# Substitutions in an antibody Fv against a FeoA family protein

The target was a FeoA family protein from an unclassified Methanoculleus: MMGGVYPFAFLVAGTEATIADIRGGREMRVRLSGMGLCPEARVTIRSANQGSVIVAVGDARYALSRGIAAKILIRETQETV

The starting Fv, numbered sequentially along each chain, was: VH: QVQLQESGPGLVAPSQSLSITCTVSGFSLTSYAVNWVRQPPGKGLEWLGMILVGGSASYNSALKSRLSISKDNSKSQVFLKMNSLHTDDTARYYCARFVDVKMDYWGQGTTLTVSS VL: DIVLTQSPASLSASVGETVTITCRASGNIYDALAWYQQKQGKSPQLLVYYADILEDGVPSRFSGSGSGTQYSLKINSLQPEDFGSYYCQHGYDVPLTFGGGTKLEIK

Computed backbone of the complex, before any changes:
Amino acid sequence: MMGGVYPFAFLVAGTEATIADIRGGREMRVRLSGMGLCPEARVTIRSANQGSVIVAVGDARYALSRGIAAKILIRETQETV
Amino acid sequence: QVQLQESGPGLVAPSQSLSITCTVSGFSLTSYAVNWVRQPPGKGLEWLGMILVGGSASYNSALKSRLSISKDNSKSQVFLKMNSLHTDDTARYYCARFVDVKMDYWGQGTTLTVSS
Amino acid sequence: DIVLTQSPASLSASVGETVTITCRASGNIYDALAWYQQKQGKSPQLLVYYADILEDGVPSRFSGSGSGTQYSLKINSLQPEDFGSYYCQHGYDVPLTFGGGTKLEIK
Repeated sequence: MMGGVYPFAFLVAGTEATIADIRGGREMRVRLSGMGLCPEARVTIRSANQGSVIVAVGDARYALSRGIAAKILIRETQETV
Repeated sequence: QVQLQESGPGLVAPSQSLSITCTVSGFSLTSYAVNWVRQPPGKGLEWLGMILVGGSASYNSALKSRLSISKDNSKSQVFLKMNSLHTDDTARYYCARFVDVKMDYWGQGTTLTVSS
Repeated sequence: DIVLTQSPASLSASVGETVTITCRASGNIYDALAWYQQKQGKSPQLLVYYADILEDGVPSRFSGSGSGTQYSLKINSLQPEDFGSYYCQHGYDVPLTFGGGTKLEIK
């Protein structure tokens, strides 16, 4: 997998990205996958503050700690809609 | 081979503006973020900012009002601008490729001296 | 902003010794820490990322460890080419920050 990835927490609100990888153990990966947060999923930051990030995955919205968001590596899309 | 090379004016008077260009090769700015880092003589590394693949930038909190980072993907160039220069801005300025949580390739850096 | 405090600020050691440099974060950075070596007059070079993953081409005598707010870089069997400055950097969130550095001098 070529190209640069970086933590989801780096993005500004409204940015759309694709999950490239999740840095965590098997239990974390399974837990996030149950929420639709898995490789190749399209996600959008809805809001961010110092303690949490609201993420949109399809129709669902989740509040993630910034620690969890820091472990979700994303690739930004290059096209604008 | 991945390479980054900084170029800048070398010497600038106080209160003027700095413009430094980072020219990259061996990778695309549409695929990788790039950081700017400086190092005053005899001192440590100070992060200045980063420009992401999508073109948004983030900055050192103390310097944010004076910094601007932009890029031209087609020219493979990243630009650092700093306004209202002070003698304390004398440093070696680096650009570095960012992947994940790390800066894996660095330029050689270019020295800026701010002096009357 | 996360502040990284490195210790010691300077260190002298003999070839063949084992040294440890520490990096303390002002808040949890969840292993998002990198270590760099900077030799006199040169650009920094990546040694370790995600606290304990060795960059390709880095000698195995270097190792990183830690979690939460406490991280360490260990150099086993110090070699003459290991003298220089060492910096930690977090990639947990923006803004990124570096530690203050550790100067390693070989006796």

All structures and effects on binding described here were computed, and none was measured.

## 1. Heavy 52 and light 93

Substituting L to F at heavy position 52 and D to N at light position 93 made the modelled interaction far weaker. In the starting design, heavy L52 in CDR-H2 lay against target Y6 and F10, while light D93 in CDR-L3 formed a salt bridge with target R66. The mutant could not be placed reliably, leaving the cause unresolved.

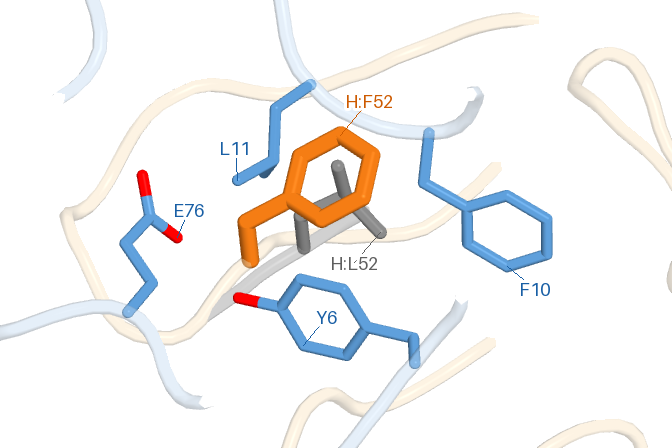
Heavy L52F near target Y6, F10 and E76, with the old side chain gray, the new one orange and target residues blue. Throughout, dashed lines are the polar contacts of just the one model drawn; some don't hold up in repeat predictions, and the text doesn't count them.

## 2. Light 93

With D to S at light position 93 alone, predicted affinity fell. The salt bridge to target R66 disappeared, and serine only grazed target F10. Light L96 gained contact with that ring, while heavy D100 lost target L73. A short, neutral side chain probably could not replace the charge pairing.

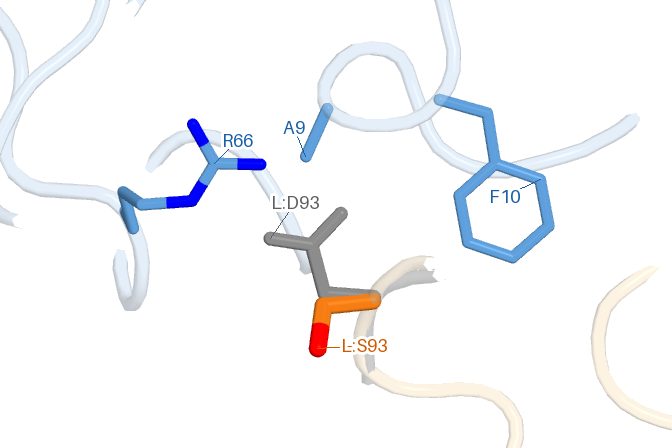
Light D93S beside target F10 and R66.

## 3. Heavy 100 and light 92

D to M at heavy position 100, with Y to F at light position 92, came out ahead in the prediction and became the incumbent. In CDR-H3, methionine gave up aspartate's salt bridge to target R23 but kept the backbone hydrogen bond to target V5 and nestled against target M2, V5 and L73. Light F92 retained tyrosine's contacts with target R66 and A70. Better nonpolar packing plausibly helped, though neither substitution was tested alone.

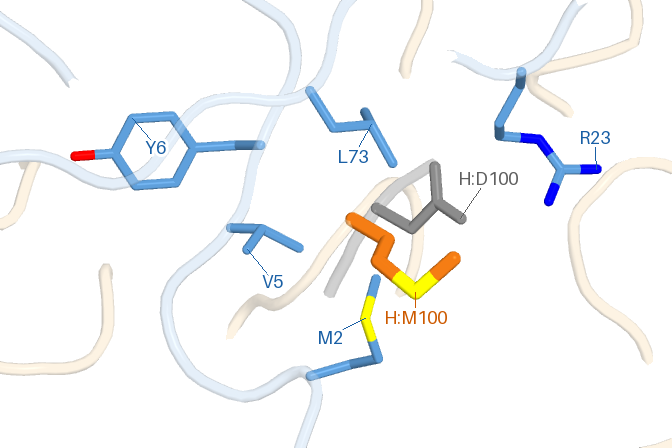
Heavy D100M among target M2, V5, R23 and L73.

## 4. Heavy 31 and 98

The mutant carrying S to T at heavy position 31 and F to Y at heavy position 98 was a poorer predicted binder. Threonine preserved the backbone hydrogen bond from CDR-H1 to target G4. Heavy F98 had touched both target Y6 and F10, whereas tyrosine held only F10, which may explain the decline.

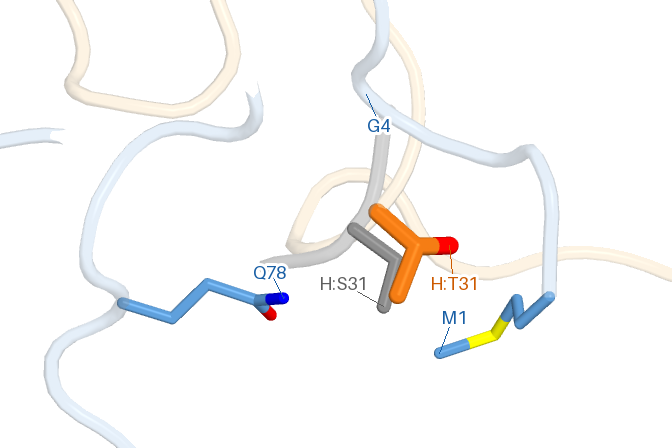
Heavy S31T near target G4.

## 5. Heavy 52 and 54

Predicted affinity fell sharply with L to N at heavy position 52 and G to Y at heavy position 54. No dependable pose emerged. Asparagine may have suited target Y6 and F10 poorly, or tyrosine may have disturbed the backbone hydrogen bond from heavy G54 to target E76.

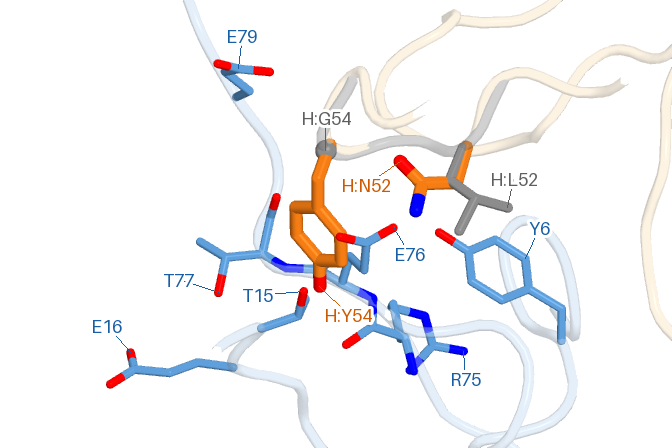
Heavy G54Y and L52N, laid onto the earlier design's pose, near target Y6 and E76.

## 6. Heavy 32 and 52

Y to W at heavy position 32 and L to V at heavy position 52 together weakened the modelled interaction. Tryptophan met target G3 just as tyrosine had. Valine kept target Y6 but lost F10, suggesting that it was too short to span both rings.

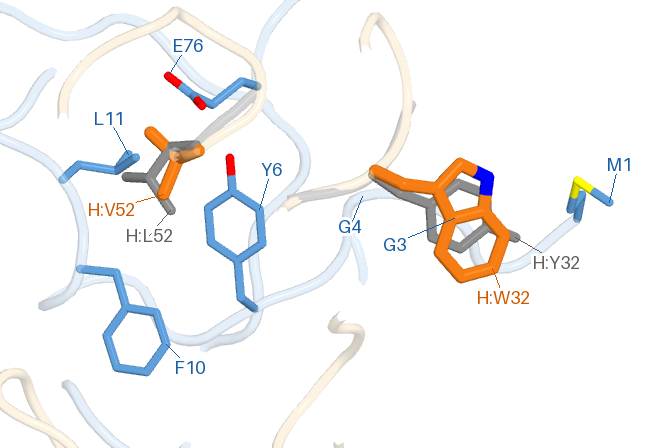
Heavy L52V and Y32W with target G3, Y6 and F10.

## 7. Heavy 52 and light 50

Combining L to Y at heavy position 52 with Y to N at light position 50 left the mutant far behind in the prediction. Heavy Y52 kept target Y6 and F10, reached E76 and hydrogen-bonded to the F10 backbone. However, heavy V53 and S56 lost their packing against target E76 and V12, respectively. In CDR-L2, asparagine merely brushed target R23, where tyrosine had rested. These losses apparently outweighed the gains.

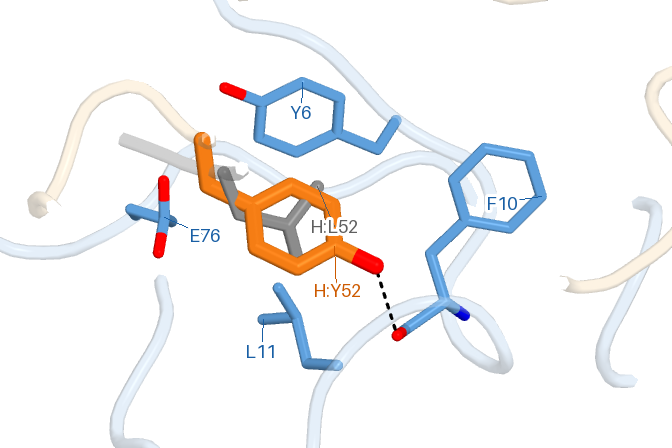
Heavy L52Y beside target Y6, F10 and E76.

## 8. Heavy 99 and light 30

V to T at heavy position 99 and Y to D at light position 30 gave a better predicted binder, the new incumbent. Valine had leaned on target G3, whereas threonine, similar in shape but bearing a hydroxyl, hydrogen-bonded to the target V5 backbone. In CDR-L1, aspartate traded tyrosine's contact with target G67 for a salt bridge to target K71. Either polar pairing could have offset light F92 losing target R66.

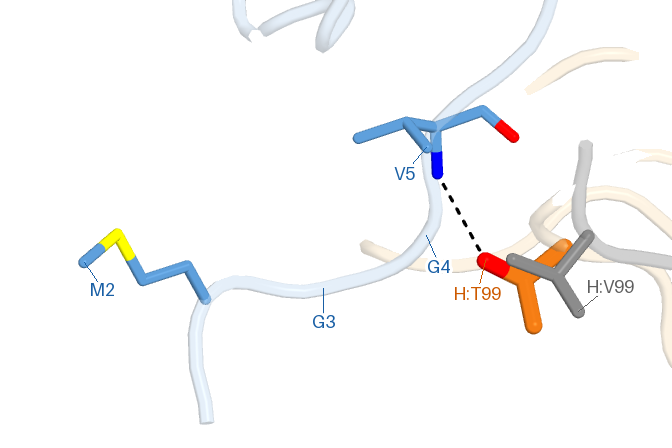
Heavy V99T alongside target G3 and V5.

## 9. Heavy 30 and 56

T to N at heavy position 30, with S to G at heavy position 56, left predicted affinity about the same, so the incumbent stayed. Asparagine settled against target Q78, which threonine had scarcely reached, and heavy L52 picked up target L11. Glycine gave up most of serine's contact with target V12. These changes may have cancelled or mattered little.

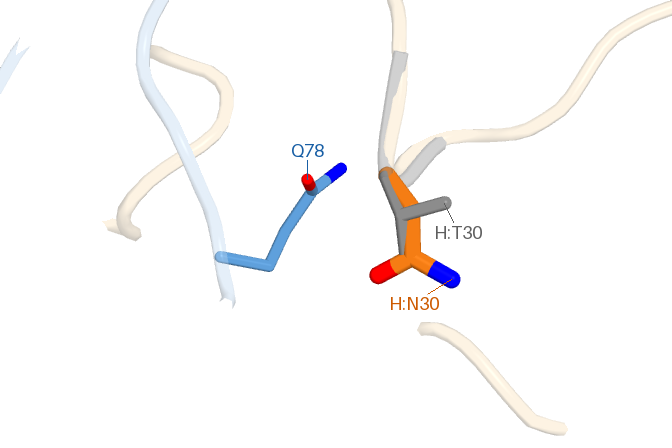
Heavy T30N next to target Q78.

## 10. Heavy 102

The modelled interaction grew stronger with K to S at heavy position 102, and this mutant became the incumbent. Lysine had made no persistent target contact, and serine only skimmed target M1. Heavy T99, however, gained hydrogen bonds to the backbone of target M2 and G4 and contact with G3, while heavy S31 lost its bond to G4. Removing a long, charged side chain perhaps let the target's N-terminus settle against CDR-H3.

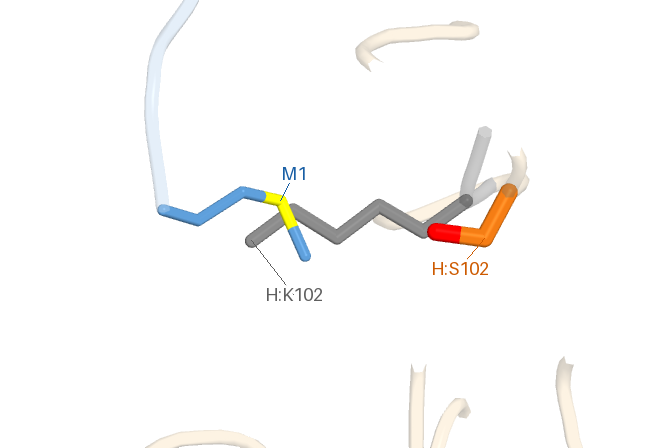
Heavy K102S near target M1.

## 11. Heavy 98 and light 49

With F to L at heavy position 98 and Y to W at light position 49, the mutant was predicted to bind worse. Leucine still touched target Y6 and F10. Light Y49, a framework residue, had lain against target M1 and hydrogen-bonded to its backbone, and tryptophan did neither. Heavy T99 also lost its bonds to the target backbone. New contacts with target P7, L11 and Q78 seemingly could not compensate for the loosened N-terminus.

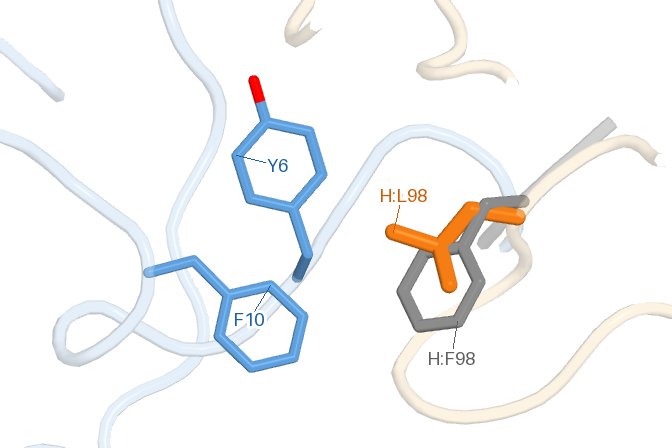
Heavy F98L against target Y6 and F10.

## 12. Heavy 52 and 53

L to V at heavy position 52, paired with V to T at heavy position 53, made a much poorer predicted binder. Heavy V52 again missed target F10. Heavy T53 hydrogen-bonded to target Y6 and E76 but lacked valine's packing against them, and heavy T99 slipped off target G3. Polar contacts, including a new one from heavy T30 to target Q78, appeared a poor exchange for that packing.

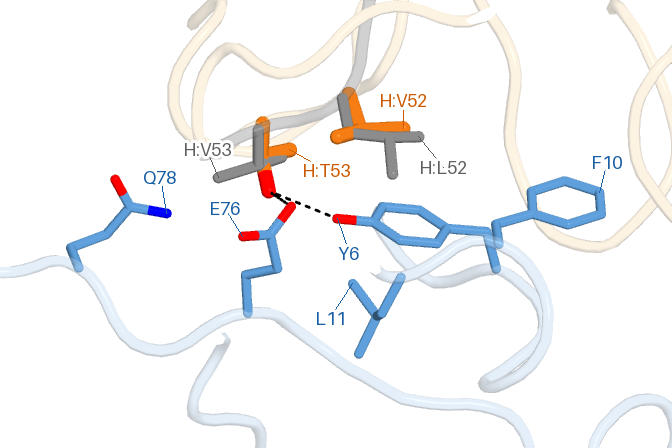
Heavy V53T and L52V among target Y6, F10, E76 and Q78.

## 13. Heavy 52 and light 49

Substituting L to K at heavy position 52 and Y to F at light position 49 greatly lowered predicted affinity. The mutant's placement was too uncertain to read contacts from. Lysine brought charge to a site facing target Y6 and F10, and phenylalanine lacked the hydroxyl that presumably bonded to target M1. Either could have hurt.

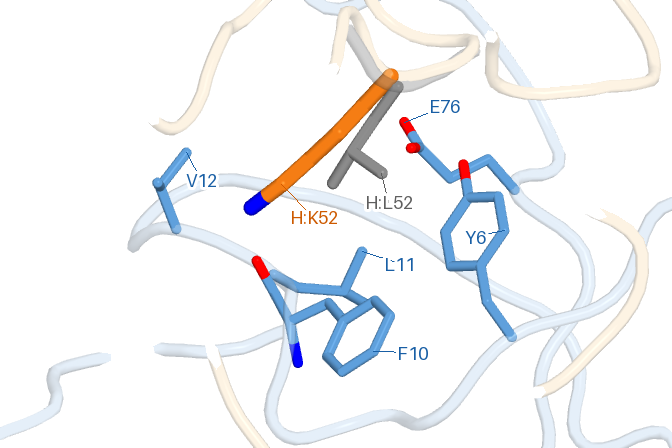
Heavy L52K, laid onto the earlier design's pose, near target Y6 and F10.

## 14. Heavy 104

On its own, D to A at heavy position 104 came out behind in the prediction. Aspartate had rested against target M1, and alanine made no lasting contact. Heavy T99 lost its hold on target M2, G3 and G4, although heavy S31 regained its bond to G4. The aspartate probably helped position the target's N-terminus.

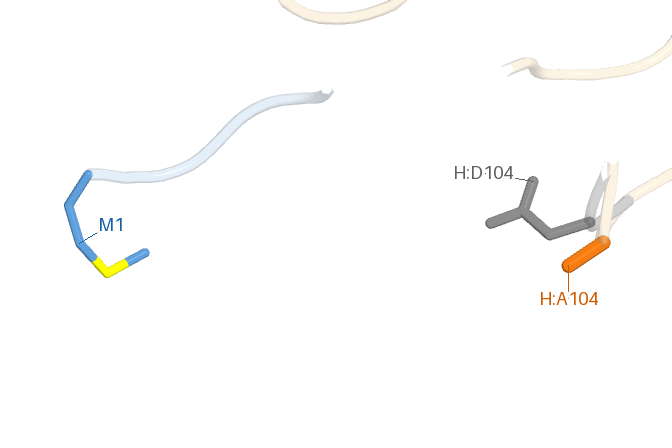
Heavy D104A near target M1.

## 15. Heavy 54 and light 53

The modelled interaction weakened with G to N at heavy position 54 and I to E at light position 53. Asparagine touched and hydrogen-bonded to target E76, replacing glycine's backbone bond. In CDR-L2, glutamate, like isoleucine, hardly reached target R23 and formed no salt bridge. The contacts did not explain the decline.

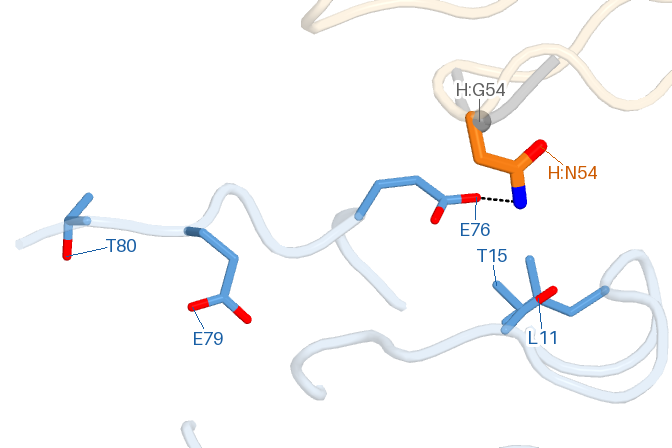
Heavy G54N beside target E76.

## 16. Heavy 52 and light 92

A mutant with L to N at heavy position 52 and F to I at light position 92 was predicted to bind far worse. It yielded no trustworthy pose, like the earlier heavy N52 mutant. Losing leucine's nonpolar surface against target Y6 and F10 was a plausible cause, though the ring touching target A70 had also been removed.

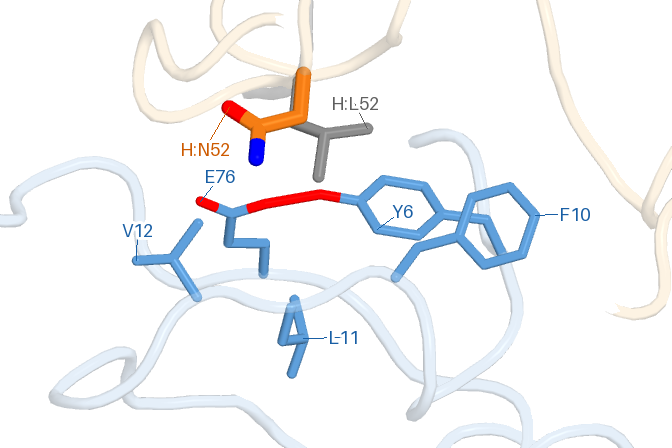
Heavy L52N near target Y6 and F10.

## What the predictions favored

The best design was the incumbent from mutant 10: VH: QVQLQESGPGLVAPSQSLSITCTVSGFSLTSYAVNWVRQPPGKGLEWLGMILVGGSASYNSALKSRLSISKDNSKSQVFLKMNSLHTDDTARYYCARFTMVSMDYWGQGTTLTVSS VL: DIVLTQSPASLSASVGETVTITCRASGNIDDALAWYQQKQGKSPQLLVYYADILEDGVPSRFSGSGSGTQYSLKINSLQPEDFGSYYCQHGFDVPLTFGGGTKLEIK

It carried heavy T99, M100 and S102 with light D30 and F92. Its interface was confidently modelled, and it was predicted to bind far better than the start.

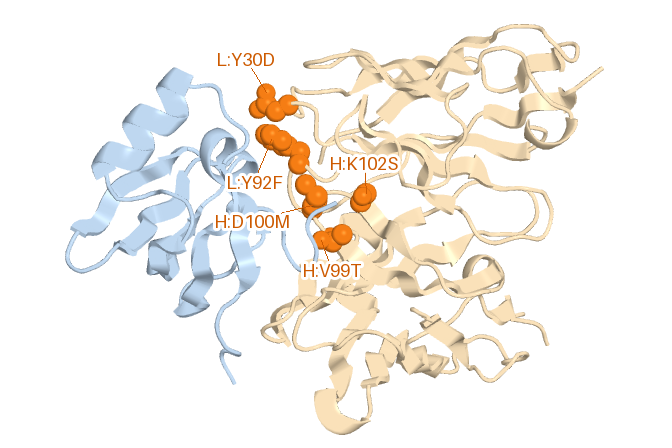
The final complex, with the target pale blue, the binder pale orange and side chains that differ from the start as orange spheres.

The predictions favored nonpolar cover for target Y6 and F10, centred on heavy L52, V53 and F98, with heavy G54 bonding to target E76. Every mutant that replaced heavy L52 fell behind, although each carried a second substitution.

At the target's N-terminus, they favored a hydroxyl at heavy 99 for backbone hydrogen bonds, a flexible nonpolar chain at heavy 100, a small residue at heavy 102, and heavy D104 and light Y49 beside M1. They also favored acidic residues at light 30 and 93, facing target K71 and R66, and an aromatic ring at light 50 against target R23.

The changes to avoid, by these predictions, were removing the charge at light 93, trimming heavy D104, and trading packing around target Y6 and F10 for extra hydrogen bonds.